# Designing a nanobody against a SARP family regulator

The target is a SARP family transcriptional regulator from Actinomycetes, or possibly one domain of it.

Target sequence: MGWAQPGSAGPRTAVCASGKTGSGEGLRATAQLALFGGFELRLGGEKVGLPVHAQRVLAYLALRKMAGEECGRQVLAERLWENSSPERSSASLRTALWRIRRAGPELLAGDGDRVTLADYVEVDVDRFRRRAEAMLSGTGGTQAHVRTLCTAAELLPGWDEDWLLLCREQVRLLRLHTLEAVARRYCEQGRYPQAIDLILRVVAEEPLRESAQAILIEAHLGEGNAAEARRQFDRFAATLWRELELRPSAELGHRVGLPVCAATTRS

Starting nanobody, numbered sequentially along the chain: QVQLVESGGGLVQAGGSLRLSCAASGFTGTIKLMAWYRQAPGKEREWVAAIFTGNGNTKYADSVKGRFTISRDNAKNTVYLQMNSLKPEDTAVYYCYVNSDRQYWGQGTQVTVSA

Modelled complex:
């Protein structure tokens, strides 16, 4: 997914020096859409208000573009006004699109029947996704980027939209998967306290996730805390049995108590 | 208490079919979304298909479009995943997911597709 965010600060500093006649000249160069923690649109650093249905359209388009999905006007109207007639939903969509274009005429792209969010609009969720994917591939991840994985902000909290339920879960799972990958890397590097700090967040949210429990146990073993590693295994095993009547993998059991030779400790 | 019970997994040859089901019980709130996720060995859990209970709309991951069909029995609160034209890369543990007052996950059912 796109490399839409420019790394240069030059054009933005030039906007700060612009004259007093044209309010929109430099502002088009920056557009920021926040969906974590609530809806917020900023053009040239200034907060821009939109009616609720315009917010819904813009948010939906941002999430669809992030997923690589094209969006036709008919589909958009149907999904966002599903309890209205086709005529009423089309009219509502036209009004919402008009409001968006009035606020920022270059915020939307597309031709004829297709509407999408313009590439230059910086979306916080998309930035999060791109950073997470870079960390998963091992090519990125500053300390600041790792800290953003630890945020608990929900996508558009309070919005009761069916299309958000799936998006929220996908973002949550991406965050957890990325935390686990970074923690595993810290563990491989012998940075056990840092690995534990990250992986405890994953374990707290998904205590039945064996891959995360394994990283926590390995980190304890790496610090020489065999008793804590076994205690953690025992807690995981008890919870897994109580909730699902399943047992941890034999591989994990070996790490905390099974001998190297043929003798197998019952788990 | 809330329970999600998956069934229908197993071993099947490439090109074959399987049907998964997930019986949902014990919910105190309105179920908004039912879905299937999967996790292959060494990979992260990924979304496969979803059905929205209010309007019956369905959505699919690109990797399964045209091959998988999600459906629901409203009377029994049971969601199904019909998997056709199965490929070895579909091998995974498949998880039932329900969103109501919060997220709920099933224990998973193994699907193995042999070459």
């Amino acid at each position: 997914m796109g490399w839409a965010q420019p790394g240069s600060a030059g054009p933005r500093t030039a906007v700060c020096a612009s004259g007093k006649t044209g309010s929109g000249e430099g502002l088009r160069a920056t557009a920021q859409l926040a969906l974590f923690g609530g809806f917020e649109l900023r053009l040239g650093g200034e907060k821009v208000g939109l009616p609720v249905h315009a917010q819904r359209v813009l948010a939906y388009l941002a999430l669809r573009k992030m997923a690589g999905e094209e969006c036709g006007r008919q589909v958009l109207a149907e999904r966002l006004w599903e309890n209205s007639s086709p005529e009423r939903s089309s009219a509502s969509l036209r009004t919402a699109l008009w409001r968006i274009r009035r606020a920022g005429p270059e915020l939307l792209a597309g031709d004829g029947d297709r509407v999408t969010l313009a590439d230059y609009v910086e979306v916080d969720v998309d930035r999060f996704r791109r950073r997470a994917e870079a960390m998963l591939s091992g090519t990125g991840g500053t300390q600041a980027h790792v800290r953003t994985l630890c945020t608990a902000a929900e996508l558009l909290p309070g919005w009761d939209e069916d299309w958000l339920l799936l998006c929220r879960e996908q973002v949550r799972l991406l965050r957890l998967h990325t935390l686990e990958a970074v923690a595993r890397r810290y563990c491989e590097q012998g940075r056990y306290p840092q690995a534990i700090d990250l992986i405890l967040r994953v374990v707290a949210e998904e205590p039945l996730r064996e891959s995360a429990q394994a990283i926590l146990i390995e980190a304890h073993l790496g610090e020489g805390n065999a008793a804590e590693a076994r205690r953690q295994f025992d807690r995981f095993a008890a919870t897994l049995w109580r909730e699902l009547e399943l047992r941890p993998s034999a591989e994990l059991g070996h790490r905390v108590g099974l001998p190297v030779c043929a003798a197998t400790t019952r788990s | 208490q809330v329970q999600l019970v998956e069934s229908g997994g197993g071993l099947v040859q490439a090109g074959g079919s399987l049907r998964l089901s997930c019986a949902a019980s014990g919910f105190t709130g309105t179920i908004k979304l039912m879905a299937w996720y999967r996790q292959a060995p060494g990979k992260e859990r990924e979304w496969v298909a979803a059905i929205f209970t209010g309007n019956g709309n369905t959505k699919y991951a690109d990797s399964v479009k045209g091959r998988f069909t999600i459906s629901r029995d409203n009377a029994k609160n049971t969601v199904y995943l019909q998997m056709n034209s199965l490929k070895p890369e579909d091998t995974a543990v498949y998880y039932c997911y329900v969103n109501s007052d919060r997220q709920y996950w099933g224990q998973g059912t193994q699907v193995t597709v042999s070459a």

All structures and binding changes here are computer predictions, not lab measurements.

## Round 1: Lys32Tyr + Asn55Trp + Tyr97Arg

With Lys32Tyr + Asn55Trp + Tyr97Arg, one change in each of the binder's CDRs, predicted binding is weaker than for the starting nanobody. Neither molecule docks convincingly, so there are no reliable contacts to explain the drop or tie it to one change. The start remains the working design.

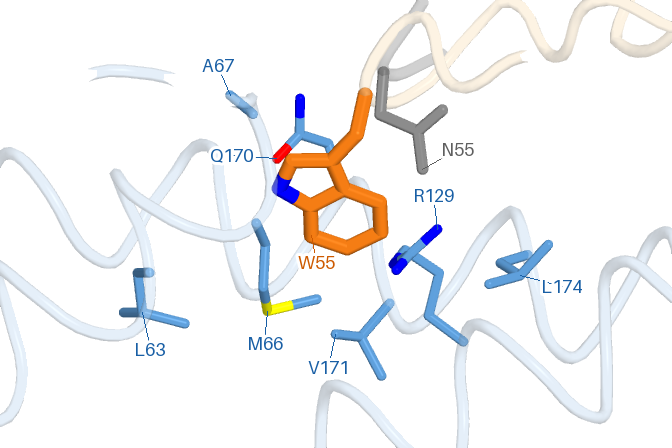
Asn55Trp near target Leu63, Met66, Gln170 and Leu174, with the old binder laid onto the new pose, the old side chain in gray, the new one in orange and target residues in blue. Only one of the repeated predictions is pictured each time, with dashes for its possible hydrogen bonds; a bond that most other predictions lack is treated as absent in the text.

## Round 2: Leu33Ser

Leu33Ser, in CDR1, comes out behind in the prediction. Swapping leucine for a small polar residue may remove useful hydrophobic surface, but the placement is too uncertain on both sides to confirm that. Leu33 stays.

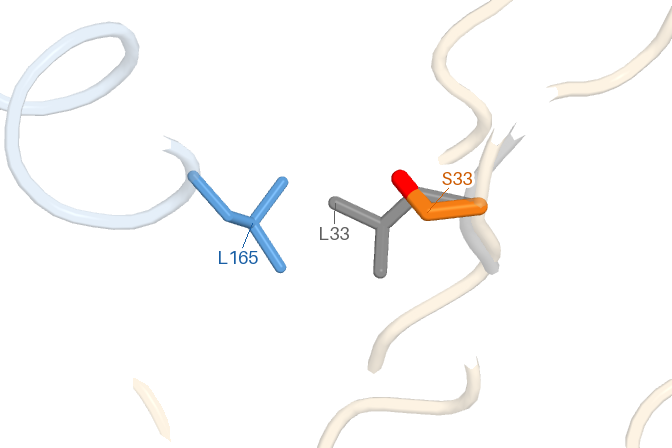
Leu33Ser beside target Leu165, with the old binder laid onto the new pose.

## Round 3: Thr53Val + Asn99Asp + Asp101Asn

The variant carrying Thr53Val + Asn99Asp + Asp101Asn is expected to be a weaker binder. It loses a hydroxyl in CDR2 and moves a negative charge along CDR3. There is still no dependable binding geometry to show which change matters, and none is kept.

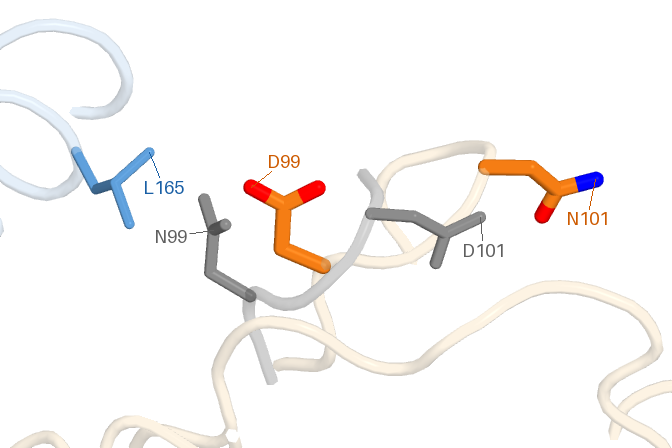
Asn99Asp + Asp101Asn, shown with target Leu165.

## Round 4: Lys32Arg

Lys32Arg makes the modelled interaction stronger. Where the lysine version had no settled position on the target, CDR1's Arg32 now forms salt bridges with target Asp160, in a loop, and Asp162, in a helix. It also rests against target Leu165.

Both side chains are positive, so the gain probably comes from shape. Arginine reaches farther, and its flat guanidinium group can donate hydrogen bonds in several directions, which suits neighboring carboxylates. Arg32 enters the working design.

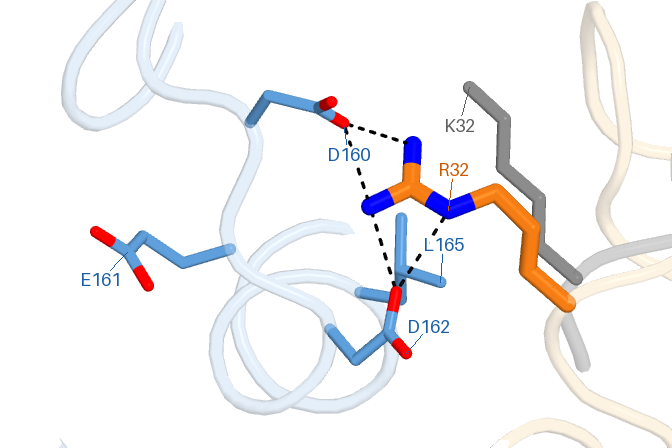
Lys32Arg with target Asp160, Glu161, Asp162 and Leu165.

## Round 5: Tyr97Phe

Predicted binding is much weaker with Tyr97Phe. In the working design, Tyr97 of CDR3 lies against target Glu169 and hydrogen bonds to it. With phenylalanine there, the model can no longer place the nanobody reliably.

This is a clean comparison, because only the hydroxyl is removed. The likely lesson is that a helix glutamate facing the binder needs a polar partner, and a bare ring cannot supply one. Tyr97 stays.

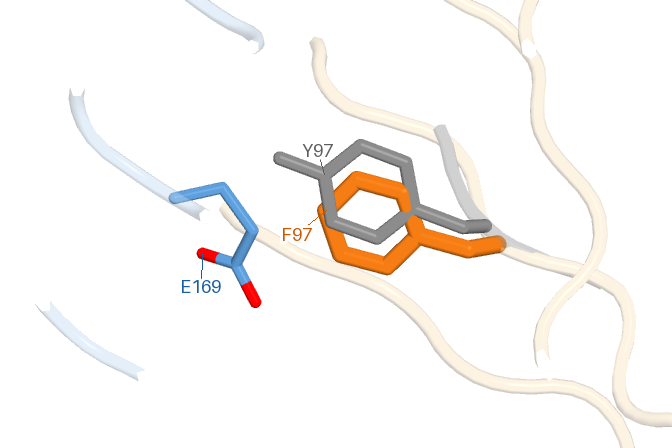
Tyr97Phe next to target Glu169.

## Round 6: Phe52Leu

Phe52Leu falls far behind in the prediction. The CDR2 phenylalanine packs against target Asp162, while the leucine variant has no trustworthy docked position. Since leucine is also hydrophobic, greasiness alone seems insufficient, and a broad, flat ring may fit this surface better than a branched chain. The change is dropped.

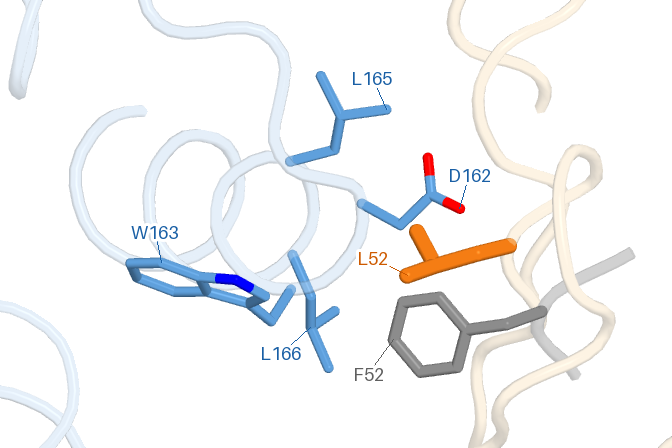
Phe52Leu among target Asp162, Trp163, Leu165 and Leu166.

## Round 7: Gly54Arg

With Gly54Arg, the nanobody is expected to be a much stronger binder. Gly54 in CDR2 makes no lasting contact, whereas the arginine forms salt bridges with target Glu82 and Asp162. Elsewhere, binder Lys59 stops packing against target Leu166.

The long cationic side chain appears to put an unused position to work, engaging the same acidic region as binder Arg32 from another CDR. Arg54 is carried forward.

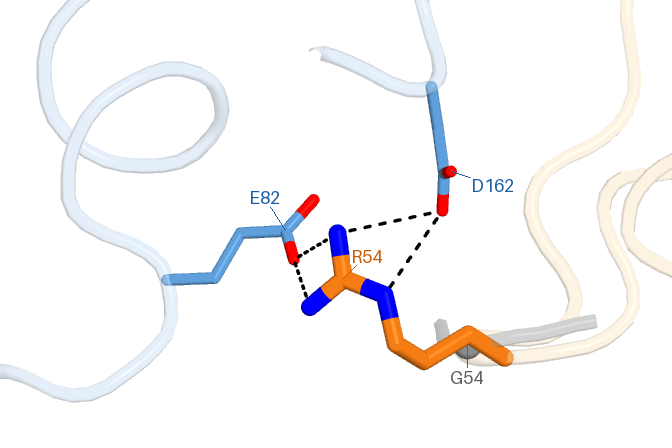
Gly54Arg with target Glu82 and Asp162.

## Round 8: Gly29Ser + Phe52Tyr + Lys59Gln

The modelled interaction gets stronger with Gly29Ser + Phe52Tyr + Lys59Gln. Position 29 in CDR1 has no steady contact before or after. In CDR2, Tyr52 keeps the ring against target Asp162 and adds packing on Trp163. Binder Lys59 sits close to target Arg64 and Arg79, like charge against like charge, while its neutral replacement only grazes target Met1 and Leu166.

Relief of repulsion and extra ring packing are both plausible contributors, but the changes arrive together and cannot be credited separately. All three join the working design.

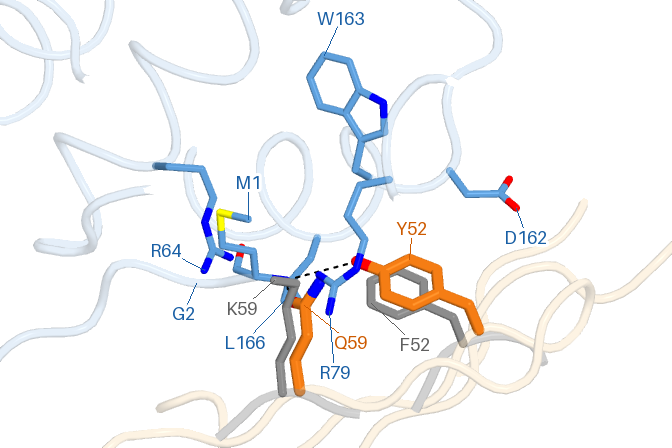
Lys59Gln + Phe52Tyr with target residues including Arg64, Arg79, Asp162, Trp163 and Leu166.

## Round 9: Leu33Met

Leu33Met leaves predicted binding about the same. Methionine covers target Leu165 and Leu166 just as leucine does, which suggests that either hydrophobic side chain suits this part of the helix.

Nearby, binder Arg54 trades target Glu82 for Asp160 as a salt bridge partner. Binder Tyr52 loses its packing on target Trp163, and binder Trp47 loses target Gly2. With no net gain, the working design keeps Leu33.

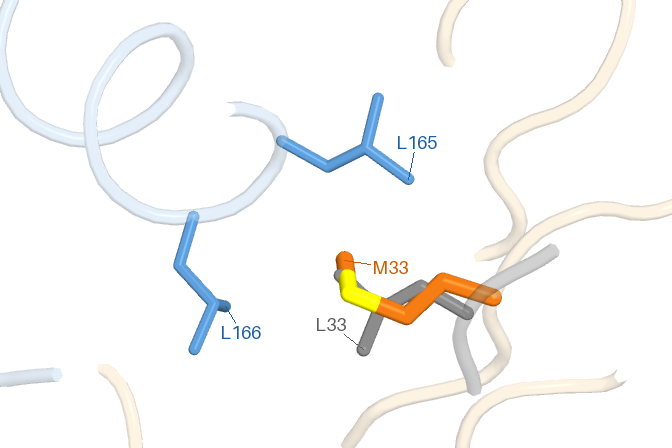
Leu33Met against target Leu165 and Leu166.

## Round 10: Thr30Asn

The prediction is essentially level for Thr30Asn. Neither small polar residue makes steady contact with the target from this CDR1 position, so there is probably little to gain or lose. Thr30 is retained.

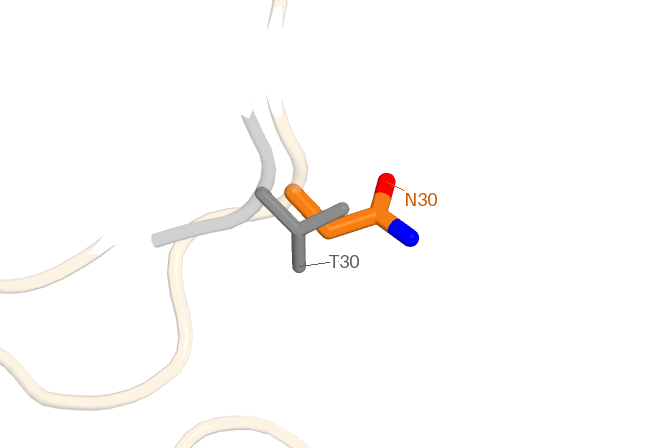
Thr30Asn, with no target residue close enough to be drawn.

## Round 11: Tyr52Thr

Tyr52Thr is expected to make a far weaker binder. Tyrosine packs on target Asp162 and Trp163. Threonine hydrogen bonds to Asp162 and packs on it and Leu166, which sounds respectable until you see that the whole nanobody shifts.

Binder Arg32 loses its salt bridges to target Asp160 and Asp162, and binder Leu33 loses target Leu165 while picking up Glu169. New contacts from binder Arg54 to target Asp160 and from binder Gln1 to target Glu245 apparently do not compensate. Together with round 6, this suggests that the ring at 52 helps seat the surrounding interface. Tyr52 stays.

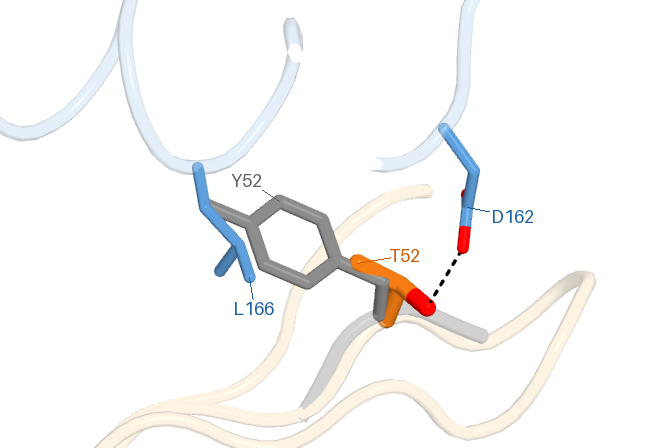
Tyr52Thr near target Asp162 and Leu166, with the old binder laid onto the new pose.

## Round 12: Arg32His + Leu33Glu + Arg54Tyr

For Arg32His + Leu33Glu + Arg54Tyr, the modelled interaction gets much weaker, and no convincing complex remains. The changes remove the arginines that pair with target Glu82, Asp160 and Asp162, substituting mostly uncharged histidine and neutral tyrosine. They also put a carboxylate where leucine covered target Leu165 and Leu166.

Each could hurt on a surface that is acidic and hydrophobic, though their shares cannot be separated. The working design is unchanged.

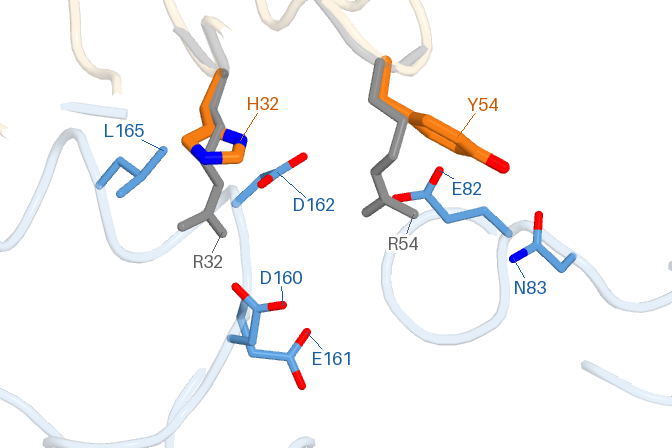
Arg32His + Arg54Tyr near target Glu82, Asp160, Asp162 and Leu165, with the variant laid onto the earlier design's pose.

## Round 13: Asn99Val

Asn99Val comes out roughly even in the prediction. Asn99 in CDR3 only brushes target Leu165, and valine packs against it properly. Binder Ala50 also gains contact with target Leu166, but binder Trp47 loses target Gly2 and binder Gln103 loses target Arg172. The gains and losses may simply cancel, and Asn99 stays.

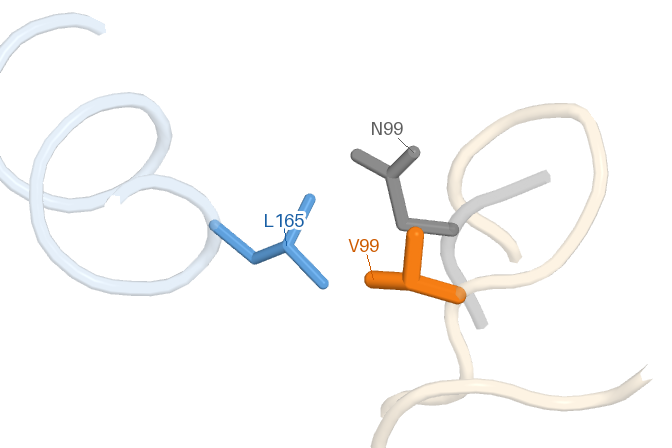
Asn99Val beside target Leu165.

## Round 14: Leu33Met + Thr58Ile

Predicted binding is stronger with Leu33Met + Thr58Ile. Met33 packs on target Leu165 but no longer on Leu166, and position 58 in CDR2 has no steady contact as either residue. The new contacts are in the framework, where binder Glu44 and Arg45 settle against target Leu173, although Arg45 also approaches the like-charged target Arg172. As in round 9, Tyr52 loses target Trp163 and Arg54 loses target Glu82.

Leu33Met alone made no real difference on this same working design, which points to Thr58Ile, by itself or in partnership with Met33. Its effect is presumably indirect, and the contacts do not reveal how it works. Both changes are kept.

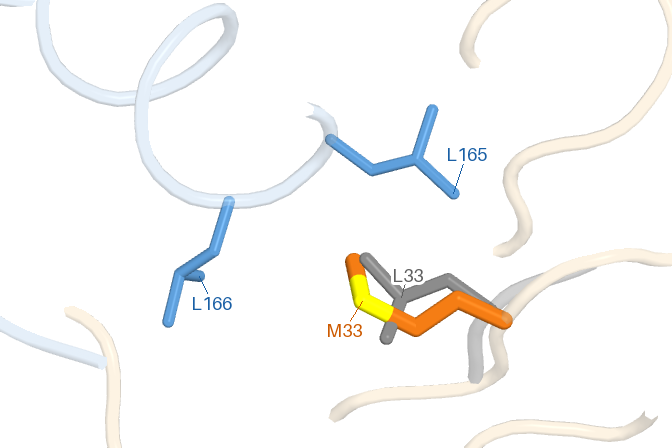
Leu33Met with target Leu165 and Leu166.

## Round 15: Gln59Tyr + Tyr97Ile

Gln59Tyr + Tyr97Ile ends up far behind in the prediction, with no reliable docking. Gln59 has only glancing contact with target Arg79 and Leu166, whereas Tyr97 supplies the hydrogen bond to target Glu169. Isoleucine cannot make that bond, so round 5 makes position 97 the likelier cause, though the bulkier residue at 59 may contribute. Neither change is adopted.

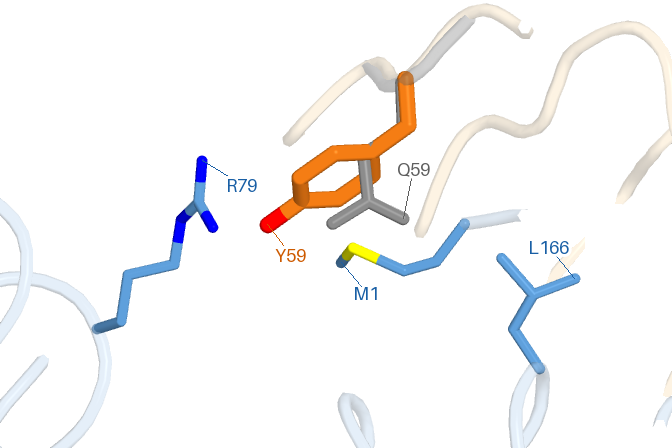
Gln59Tyr near target Met1, Arg79 and Leu166, with the variant laid onto the earlier design's pose.

## Round 16: Tyr52Ala + Asn57Arg + Asn99Ser

Much weaker binding is predicted for Tyr52Ala + Asn57Arg + Asn99Ser, and the nanobody again lacks a well-defined position. Alanine removes the ring from target Asp162, serine shortens a side chain that now packs on target Leu165, and arginine adds charge at a CDR2 position with no steady contact. Losing the ring fits rounds 6 and 11, but this variant does not isolate it. All three are discarded.

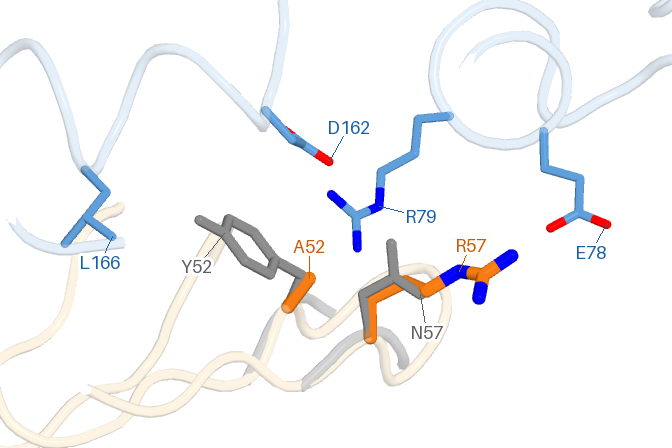
Asn57Arg + Tyr52Ala near target Glu78, Arg79, Asp162 and Leu166, with the variant laid onto the earlier design's pose.

## The final design and what the target wants

The best design is the one from round 14, carrying Gly29Ser + Lys32Arg + Leu33Met + Phe52Tyr + Gly54Arg + Thr58Ile + Lys59Gln. It is expected to be a much stronger binder than the start, and its interface is modelled with confidence.

Final sequence: QVQLVESGGGLVQAGGSLRLSCAASGFTSTIRMMAWYRQAPGKEREWVAAIYTRNGNIQYADSVKGRFTISRDNAKNTVYLQMNSLKPEDTAVYYCYVNSDRQYWGQGTQVTVSA

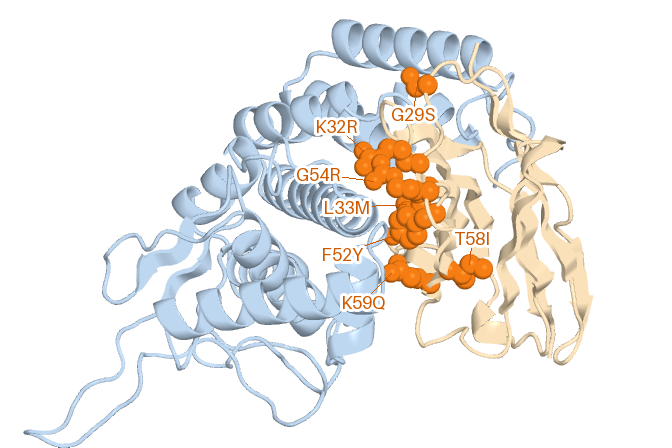
The final complex, with the target in pale blue, the binder in pale orange and the side chains that differ from the start as orange spheres.

The predictions favor a binder that meets the target's acidic patch with arginines: Arg32 for Asp160 and Asp162, and Arg54 for Asp162, with binder Asn55 hydrogen bonding to target Glu82. They also favor an aromatic ring at binder position 52 against Asp162, leucine or methionine at 33 against Leu165, and tyrosine at 97, whose hydroxyl serves Glu169.

The binder's framework extends the modelled interface. Trp47 covers target Leu166, Tyr37 and Trp105 pack on target Glu169 and Leu173, and Glu44 and Arg45 form salt bridges with target Arg209 and Glu206, respectively. These positions are never varied, so their preferences remain unknown.

The clearest things to avoid, according to the predictions, are losing the ring at 52 or the hydroxyl at 97. More tentatively, they argue against serine or glutamate at 33, replacing the arginines at 32 and 54, and a positive charge at 59, where the target presents arginines of its own.